The starting design is a nanobody of 115 residues, set against a BolA family transcriptional regulator from a Rhodobiaceae bacterium.

Target sequence: MTQVCQIIEQKLRDTYTPQYLHISDESHLHAGHSGARPEGETHFRVHMVAALFDAMNRIDRQRHVLDCLADELQGPVHALALKLQSPKEAEKT

Starting design: QVQLQESGGGLVQAGGSLRLSCAASGSIFSIYVITWYRQAPGKQREWVATMTQDGRITYASSVEGRFTLSRDNAKNTVYLQMNSLKPEDTAVYYCNLVDIFRSYWGQGTQVTVSS

This is the structural model for those sequences.
């Protein structure tokens, strides 16, 4: 686990207490695109299941997570692909 | 800021009932989400039920119809009424209260359902 990924994971676990969290660094899929760097850690995919999302619609969930990770998005992270579910929603998938 | 103390666990025969309480040291009026989880030995933590601030409640399929989640803001307490208990409900039960950026956990209370 890389340093940027560890920071993202810690922030998400502290804020959302997720029952499921998976983070992948997809920077290699964007090599040669705008925003990609040779050292990676610029593009992440996050799948998170958290009870807090029962209190939020889809737009609010995305906004909340982007606010949580604002420092990383102003720095090395150029893109986040987010799949954000409540526990009940995750039972149906 | 908020400390939680769970109580009400114990040993009960299958088909019996228990009411778990989660008492908060401060006001729970502003809490956005109230959640119960449980964890049996050697298993991953399992979601049980969630209540949002507007009072909407969702239950895990394994407990729906048997468990009831409620809150009493005047007493700063959350309850989980567990009816028709099964041996499969045996676990440590944890309450979790969340405001917009912080979560609070209790220490857990053991529930053991004997056949």
């Amino acid at each position: 686990m890389t340093q940027v990924c560890q920071i993202i994971e810690q922030k998400l676990r502290d804020t959302y207490t997720p029952q499921y969290l998976h983070i992948s660094d997809e920077s290699h899929l964007h090599a040669g695109h705008s925003g990609a760097r040779p050292e990676g850690e610029t593009h992440f995919r996050v799948h998170m299941v958290a009870a807090l999302f029962d209190a939020m619609n889809r737009i609010d969930r995305q906004r909340h997570v982007l606010d949580c990770l604002a420092d990383e998005l102003q720095g090395p992270v150029h893109a986040l692909a987010l799949k954000l579910q409540s526990p009940k929603e995750a039972e149906k998938t | 800021q908020v400390q939680l103390q769970e109580s009400g666990g114990g040993l009960v025969q299958a088909g019996g009932s228990l009411r778990l309480s989660c008492a908060a040291s401060g006001s729970i009026f502003s809490i956005y989400v109230i959640t119960w989880y449980r964890q049996a030995p050697g298993k991953q933590r399992e979601w049980v039920a969630t209540m949002t601030q507007d009072g909407r409640i969702t239950y895990a399929s394994s407990v729906e119809g048997r468990f009831t989640l409620s809150r009493d803001n005047a007493k700063n307490t959350v309850y989980l009424q567990m009816n028709s208990l099964k041996p499969e409900d045996t676990a440590v039960y944890y309450c979790n209260l969340v405001d917009i950026f912080r979560s609070y956990w209790g220490q857990g209370t053991q529930v053991t359902v004997s056949s």

Numbering runs sequentially along each chain rather than following an antibody scheme, and residues belong to the binder unless assigned to the target. All structures and binding outcomes are computational predictions, untested by experiment.

In CDR1, Y32, V33 and T35 cover the target's helical A51 and L52. CDR2 gathers around target D54, with T50 and T52 resting against it and R56 and T58 forming polar bonds. Y59 and the framework residues W47, S61 and E64 meet the target helix carrying P87, K88 and E91. In CDR3, V98 lies against target L52 and I100 against target H64, while S103 and framework W105 reach target T17.

## Candidate 1: D99N

D99, in CDR3, only grazes target L52. With asparagine in its place, predicted affinity rises, and the candidate becomes the running best. N99 brushes target T15 and L52 without forming a new bond, so the benefit may come from removing a charge beside a hydrophobic side chain.

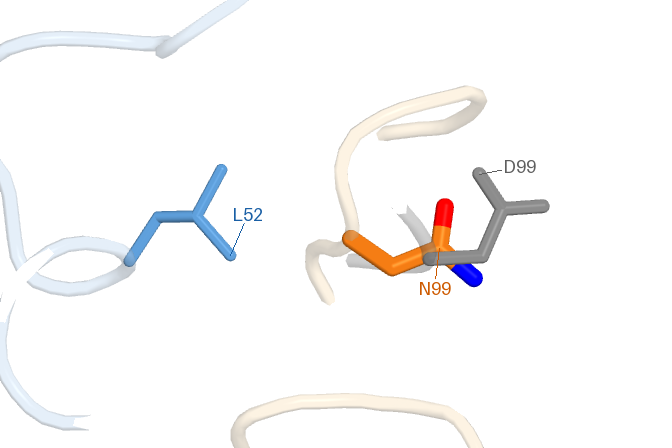
D99N beside target L52, with the old side chain in gray, the new one in orange and the target in blue. In every panel, a dashed line is a polar contact in that particular model; only those that persist from model to model count as bonds in the text.

## Candidate 2: V33M+T52H

V33 in CDR1 sits against target A51 and L52, and T52 in CDR2 against target D54. The pair of substitutions is computed to be strongly unfavorable, leaving no reliable binding pose. Both new side chains are larger and may crowd a close fit, though either could be responsible.

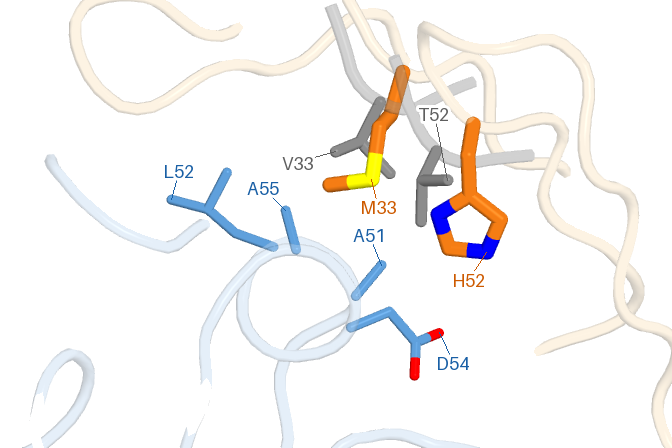
V33M+T52H with target A51, L52, D54 and A55.

## Candidate 3: I34M+Y59M

I34 in CDR1 has no lasting target contact, while Y59 in CDR2 hydrogen-bonds through its backbone to target K88. Predicted affinity is essentially unchanged, and the running best stands. M34 stays off the interface, and M59 keeps the bond, which does not involve its side chain.

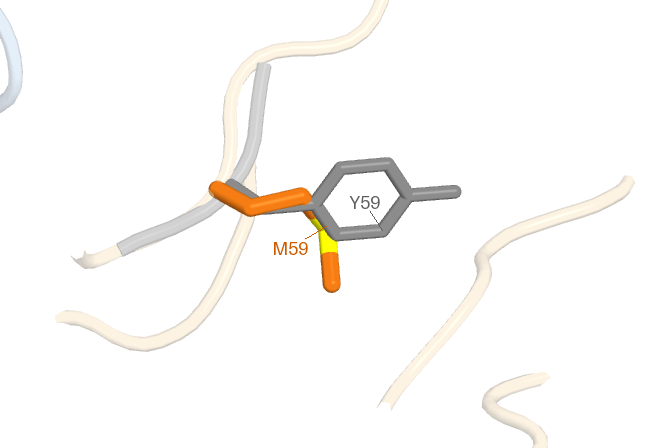
Y59M, with no target residue near enough to draw.

## Candidate 4: F29S+N99S

F29 in CDR1 makes no persistent contact, and N99 skims target T15 and L52. This combination is predicted to strengthen binding and is carried forward.

Each serine contacts much what its predecessor did, but the surroundings shift. I31 now meets target A55, and F101 rests on target T15, joined to it by a backbone-to-backbone hydrogen bond. Meanwhile, T35 leaves target A51, and S103 and W105 lose their respective bond and packing with target T17. The loops may have settled differently, though neither substitution can be credited alone.

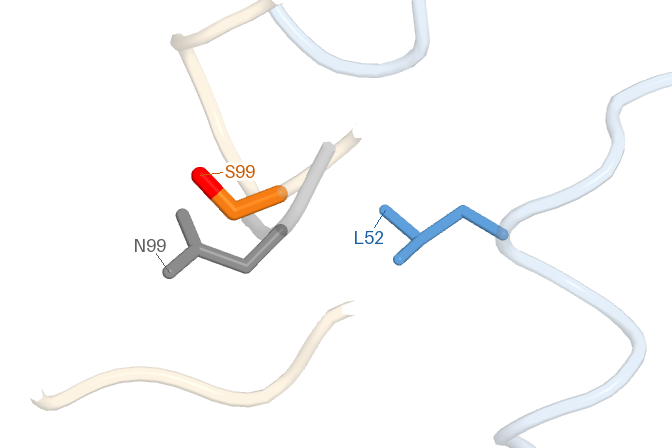
N99S next to target L52.

## Candidate 5: Y59R+S99L

Y59 holds its backbone bond to target K88, and S99 lies at the edge of target T15 and L52. Predicted affinity falls sharply, and the model cannot place the binder with confidence. Arginine might be repelled by the target's lysine, or leucine might be too bulky for its place in CDR3.

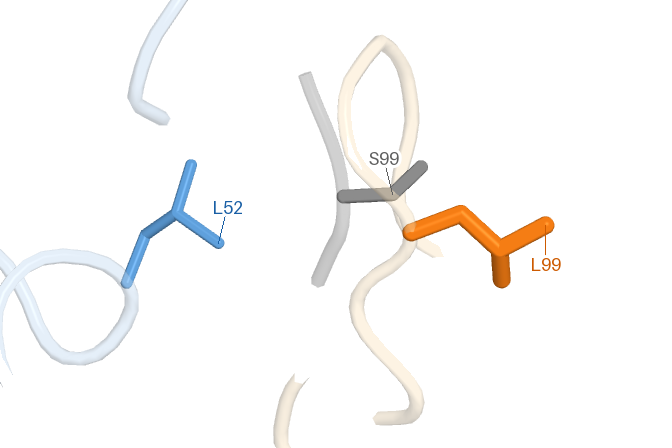
S99L near target L52, with the variant laid onto the earlier design's pose.

## Candidate 6: T50S+V98D

T50 in CDR2 leans on target D54, while V98 in CDR3 now only brushes target Y16, T17 and L52. The change is computed to be unfavorable and is not kept.

S50 makes just faint contact with target A51 and D54. D98 hydrogen-bonds to target T17 and presses against target L52, but the recently gained contacts of I31 and F101 disappear. The new bond may not repay the cost of putting a carboxylate against leucine, and the lost methyl group at position 50 could also matter.

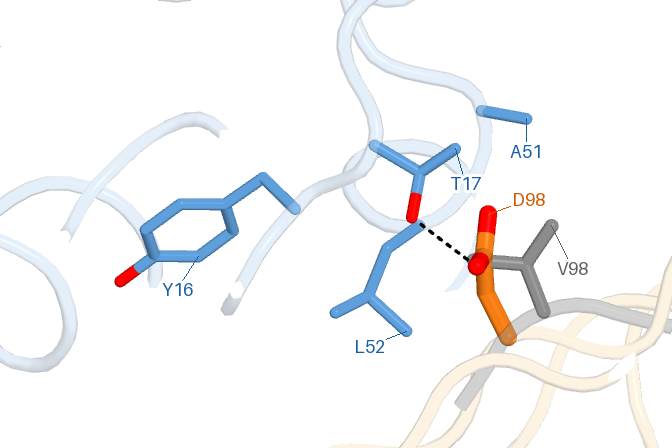
V98D among target Y16, T17, A51 and L52.

## Candidate 7: T58L+Y59M

T58 in CDR2 hydrogen-bonds to target D54 and lies against target K88, which the Y59 backbone also engages. These substitutions are predicted to weaken binding severely, and no dependable pose emerges. Since Y59M was tolerated in candidate 3, suspicion falls on L58, which has no hydroxyl to offer the aspartate.

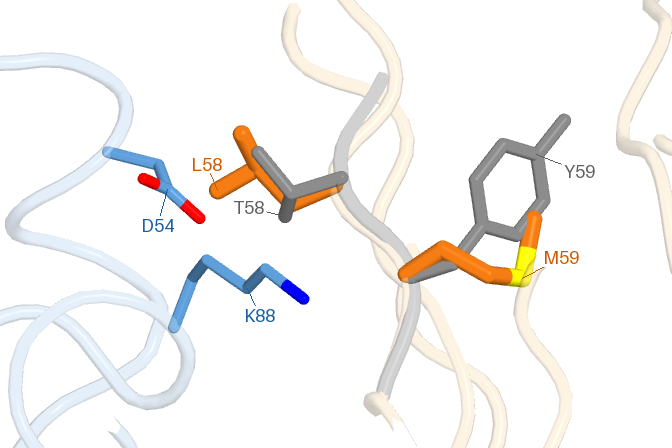
T58L+Y59M with target D54 and K88, laid onto the earlier design's pose.

## Candidate 8: V33E+T58K

V33 covers target A51 and L52, and T58 spans target D54 and K88. With both replaced, predicted affinity falls steeply and the docking becomes uncertain. Glutamate would bring charge to a nonpolar patch. Lysine could in principle pair with target D54, but it is much longer than threonine and would also lie near target K88.

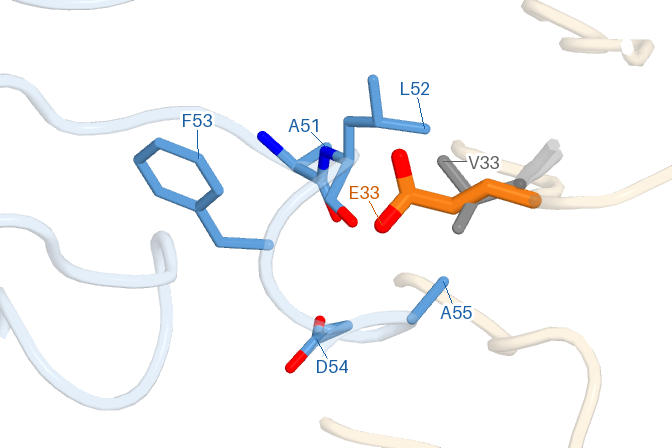
V33E with target A51 through A55, laid onto the earlier design's pose.

## Candidate 9: R56M+F101G

R56 in CDR2 hydrogen-bonds to the backbone of target D54, and F101 in CDR3 both packs against target T15 and bonds to its backbone. The candidate is computed to be highly unfavorable, with no trustworthy pose. Methionine cannot reproduce arginine's bond, and glycine removes the ring and may loosen the loop, so either loss could account for the result.

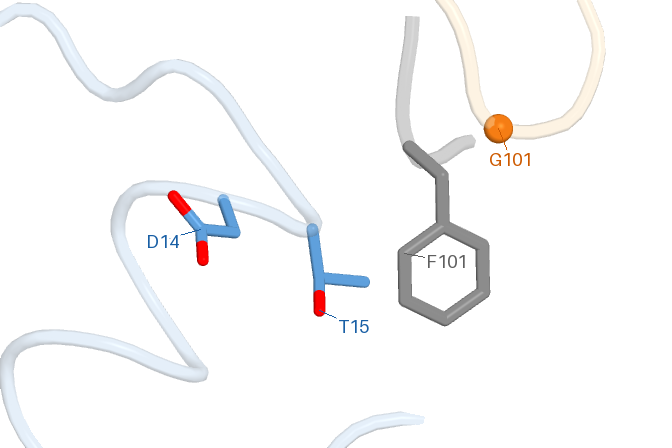
F101G near target D14 and T15, laid onto the earlier design's pose.

## Candidate 10: S30G+I34M

Neither S30 nor I34, both in CDR1, touches the target consistently. Predicted affinity rises, making this the running best. The new residues also stay clear of the target, so contacts do not explain the gain. I34M was part of the neutral candidate 3, which hints at an effect of G30 on loop shape without isolating it.

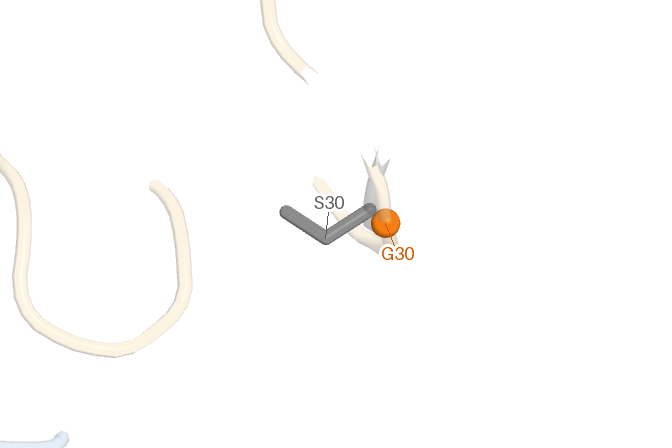
S30G, with no target residue close enough to be shown.

## Candidate 11: T52N+T58I

Both threonines contact target D54, T52 by packing and T58 by a hydrogen bond, and T58 also meets target K88. Replacing them is predicted to weaken binding greatly, and no well-defined complex results. Isoleucine keeps threonine's branching but lacks its hydroxyl, again suggesting that the bond matters, although N52 may share the blame.

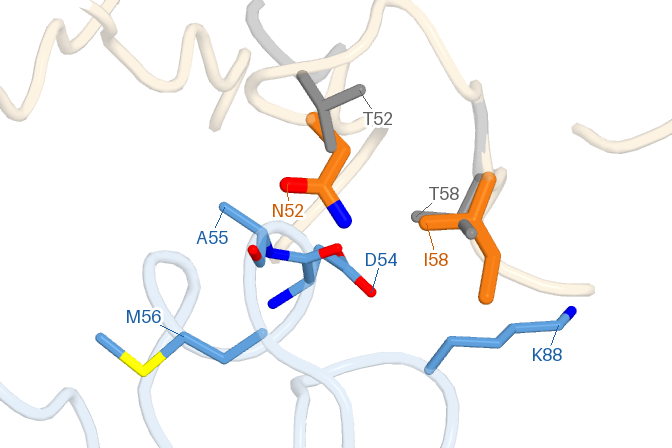
T52N+T58I with target D54, A55, M56 and K88, laid onto the earlier design's pose.

## Candidate 12: S99N+S103G

In CDR3, S99 lightly contacts target T15 and L52, and S103 rests against target T17. The pair is computed to be favorable, and both substitutions enter the running best.

N99 keeps the same light contacts, while G103 forms a backbone-to-backbone hydrogen bond with target D14. T35 returns to target A51, and V98 settles onto target Y16 and L52 as I100 leaves them. F101 loses its bond to target T15. Glycine may let the main chain approach the target more closely, but its contribution is not separated from that of N99.

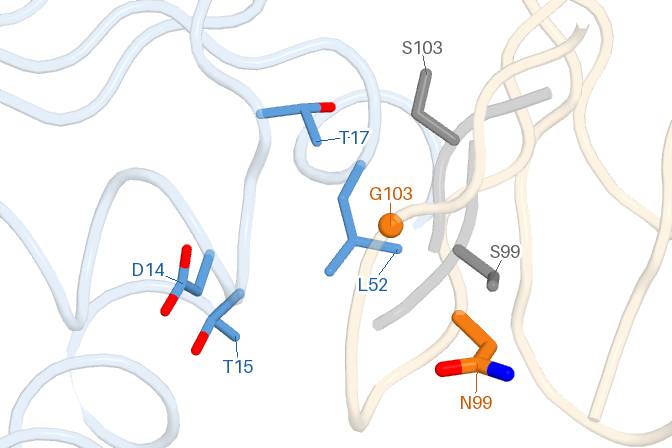
S99N+S103G with target D14, T15, T17 and L52.

## Candidate 13: G103T

G103 is linked to target D14 through their backbones. Threonine here is predicted to weaken binding substantially. T103 gives up that link to pack against and hydrogen-bond with target T17. T35 loses target A51, V98 loses target Y16, and a backbone bond from I100 to target H64 breaks. The added side chain probably displaces CDR3, costing more than its own contacts supply.

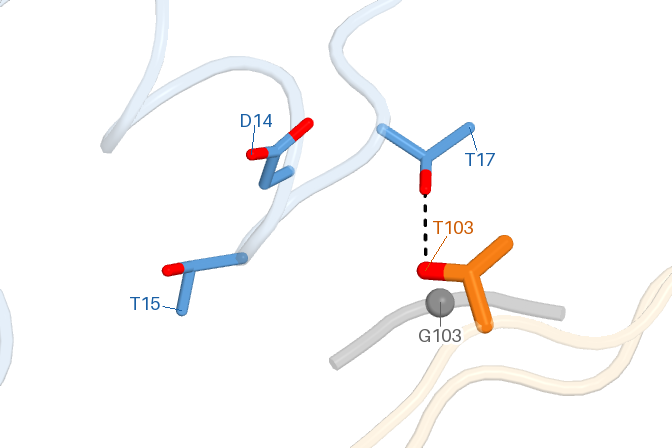
G103T with target D14, T15 and T17.

## Candidate 14: T58A

T58 hydrogen-bonds to target D54. On shortening it to alanine, predicted affinity falls dramatically, and no credible pose remains. This single substitution cannot be blamed on added bulk. Alongside the leucine, lysine and isoleucine variants, it suggests that the site needs a short side chain with a hydroxyl positioned for the aspartate.

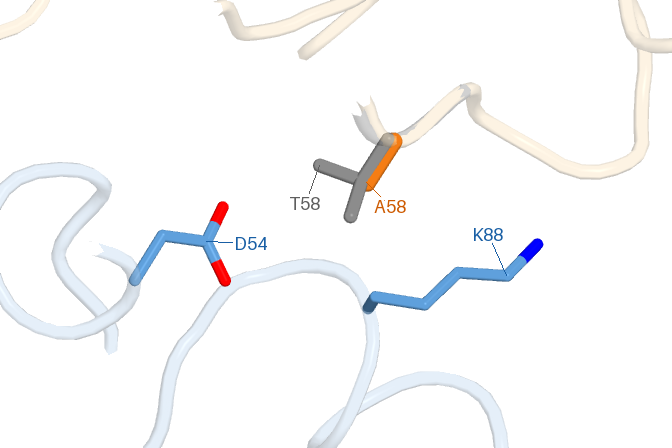
T58A with target D54 and K88, laid onto the earlier design's pose.

## Candidate 15: T52G+G103N

T52 lies against target D54 and A55, and G103 bonds to the backbone of target D14. Together the substitutions are computed to be very unfavorable. G52 makes no lasting contact. N103, like threonine before it, trades the backbone bond for contacts with target T17, and the I100 bond to target H64 is lost again. Disturbance of CDR3 is a likely cause, perhaps compounded by the missing packing at position 52.

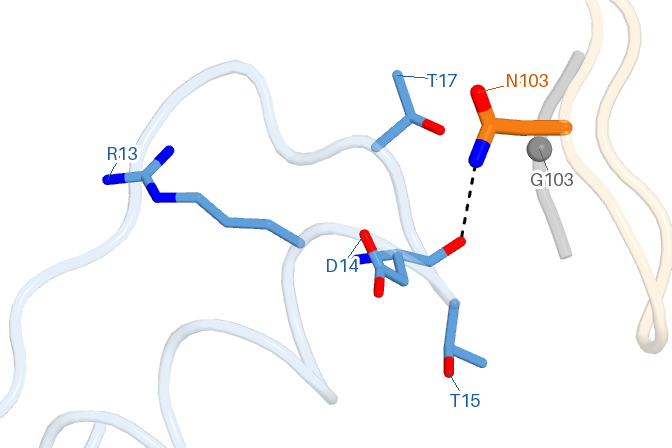
G103N with target R13, D14, T15 and T17.

## Candidate 16: I31S+N99S

I31 in CDR1 grazes target L52 and A55, and N99 grazes target T15 and L52. Predicted affinity falls by a wide margin. S31 loses touch with the target, whereas S99 contacts what asparagine did. Because serine at position 99 served in earlier running bests, the loss of the hydrophobic I31 is the likelier cause, though this is not isolated.

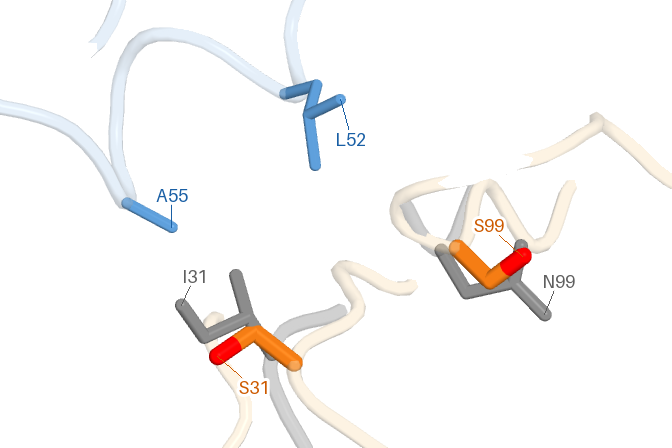
I31S+N99S with target L52 and A55.

## Candidate 17: Y59L+N96H

The Y59 backbone bonds to target K88, and N96, at the base of CDR3, hydrogen-bonds to target T17. This pair is predicted to weaken binding markedly. L59 preserves the backbone bond, but H96 merely rests against target T17, and T52 slips off target A55. The lost asparagine bond is a plausible explanation, although an effect of leucine cannot be excluded.

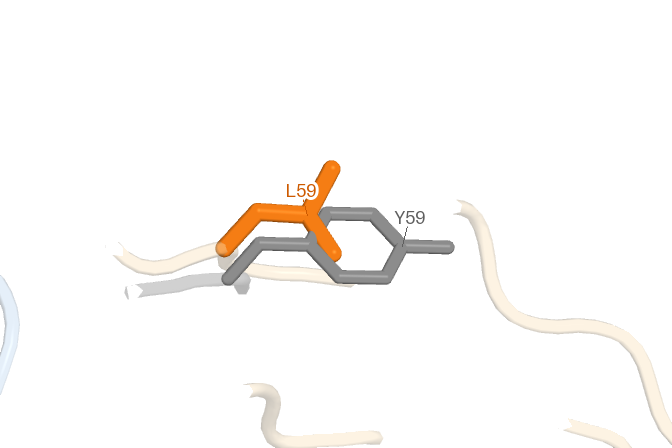
Y59L, with no target residue within drawing range.

## Candidate 18: I31P

I31 makes only glancing contact with target L52 and A55. Proline at this position is computed to be strongly unfavorable, and the running best is retained. P31 has no consistent target contact. As with serine, the penalty seems large for such slight contacts, so isoleucine may also support the shape of CDR1, which proline could further distort.

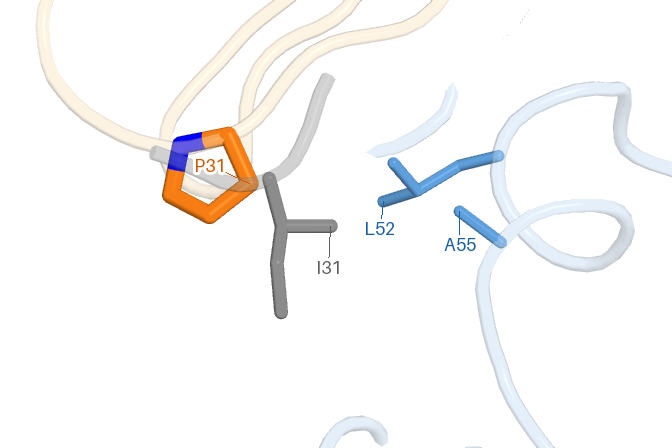
I31P with target L52 and A55.

## The final design

Candidate 12 is the best design overall. It differs from the start by F29S+S30G+I34M+D99N+S103G, and its predicted binding is far stronger, with a confidently modelled interface.

Final design: QVQLQESGGGLVQAGGSLRLSCAASGSISGIYVMTWYRQAPGKQREWVATMTQDGRITYASSVEGRFTLSRDNAKNTVYLQMNSLKPEDTAVYYCNLVNIFRGYWGQGTQVTVSS

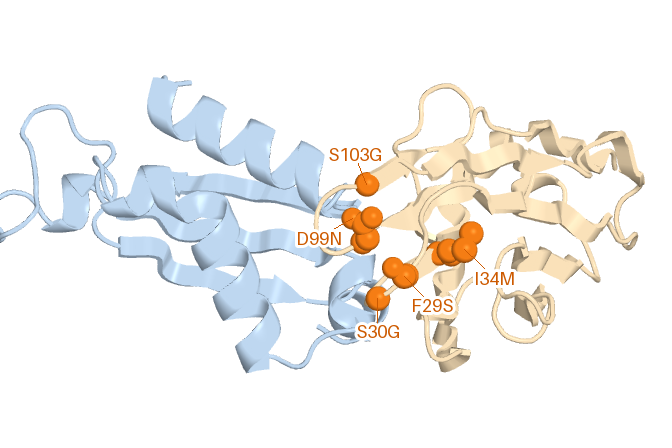
The whole final complex, with the target in pale blue, the binder in pale orange and the side chains that differ from the start as orange spheres.

## What this target wants from a binder

The predictions favor preserving the CDR2 cluster around target D54 and A55. The clearest requirement is T58 with its hydrogen bond, supported by the compact T52 and the hydrogen-bonding R56, although those two were only changed in pairs. The nonpolar patch at target A51, L52 and Y16 appears to suit the small side chains of V33, T35 and V98, with I31 retained at its edge.

Along target D14 to T17, the models prefer glycine at position 103 for a backbone bond, asparagine at 96 for a side-chain bond, and W105 for packing. Position 99 does well with a small, neutral, polar residue, and I100 secures target H64. The target helix bearing P87, K88 and E91 is met by the aromatic W47, the backbone of position 59, the polar S61 and the acidic E64, of which only position 59 was varied.

The computed results argue against removing the T58 hydroxyl, putting threonine or asparagine at 103, replacing I31 with serine or proline, and, less conclusively, adding charge or bulk near target L52. The predicted gains came from smaller or neutral residues in CDR3 and from CDR1 changes away from direct contact, all with the CDR2 cluster left intact.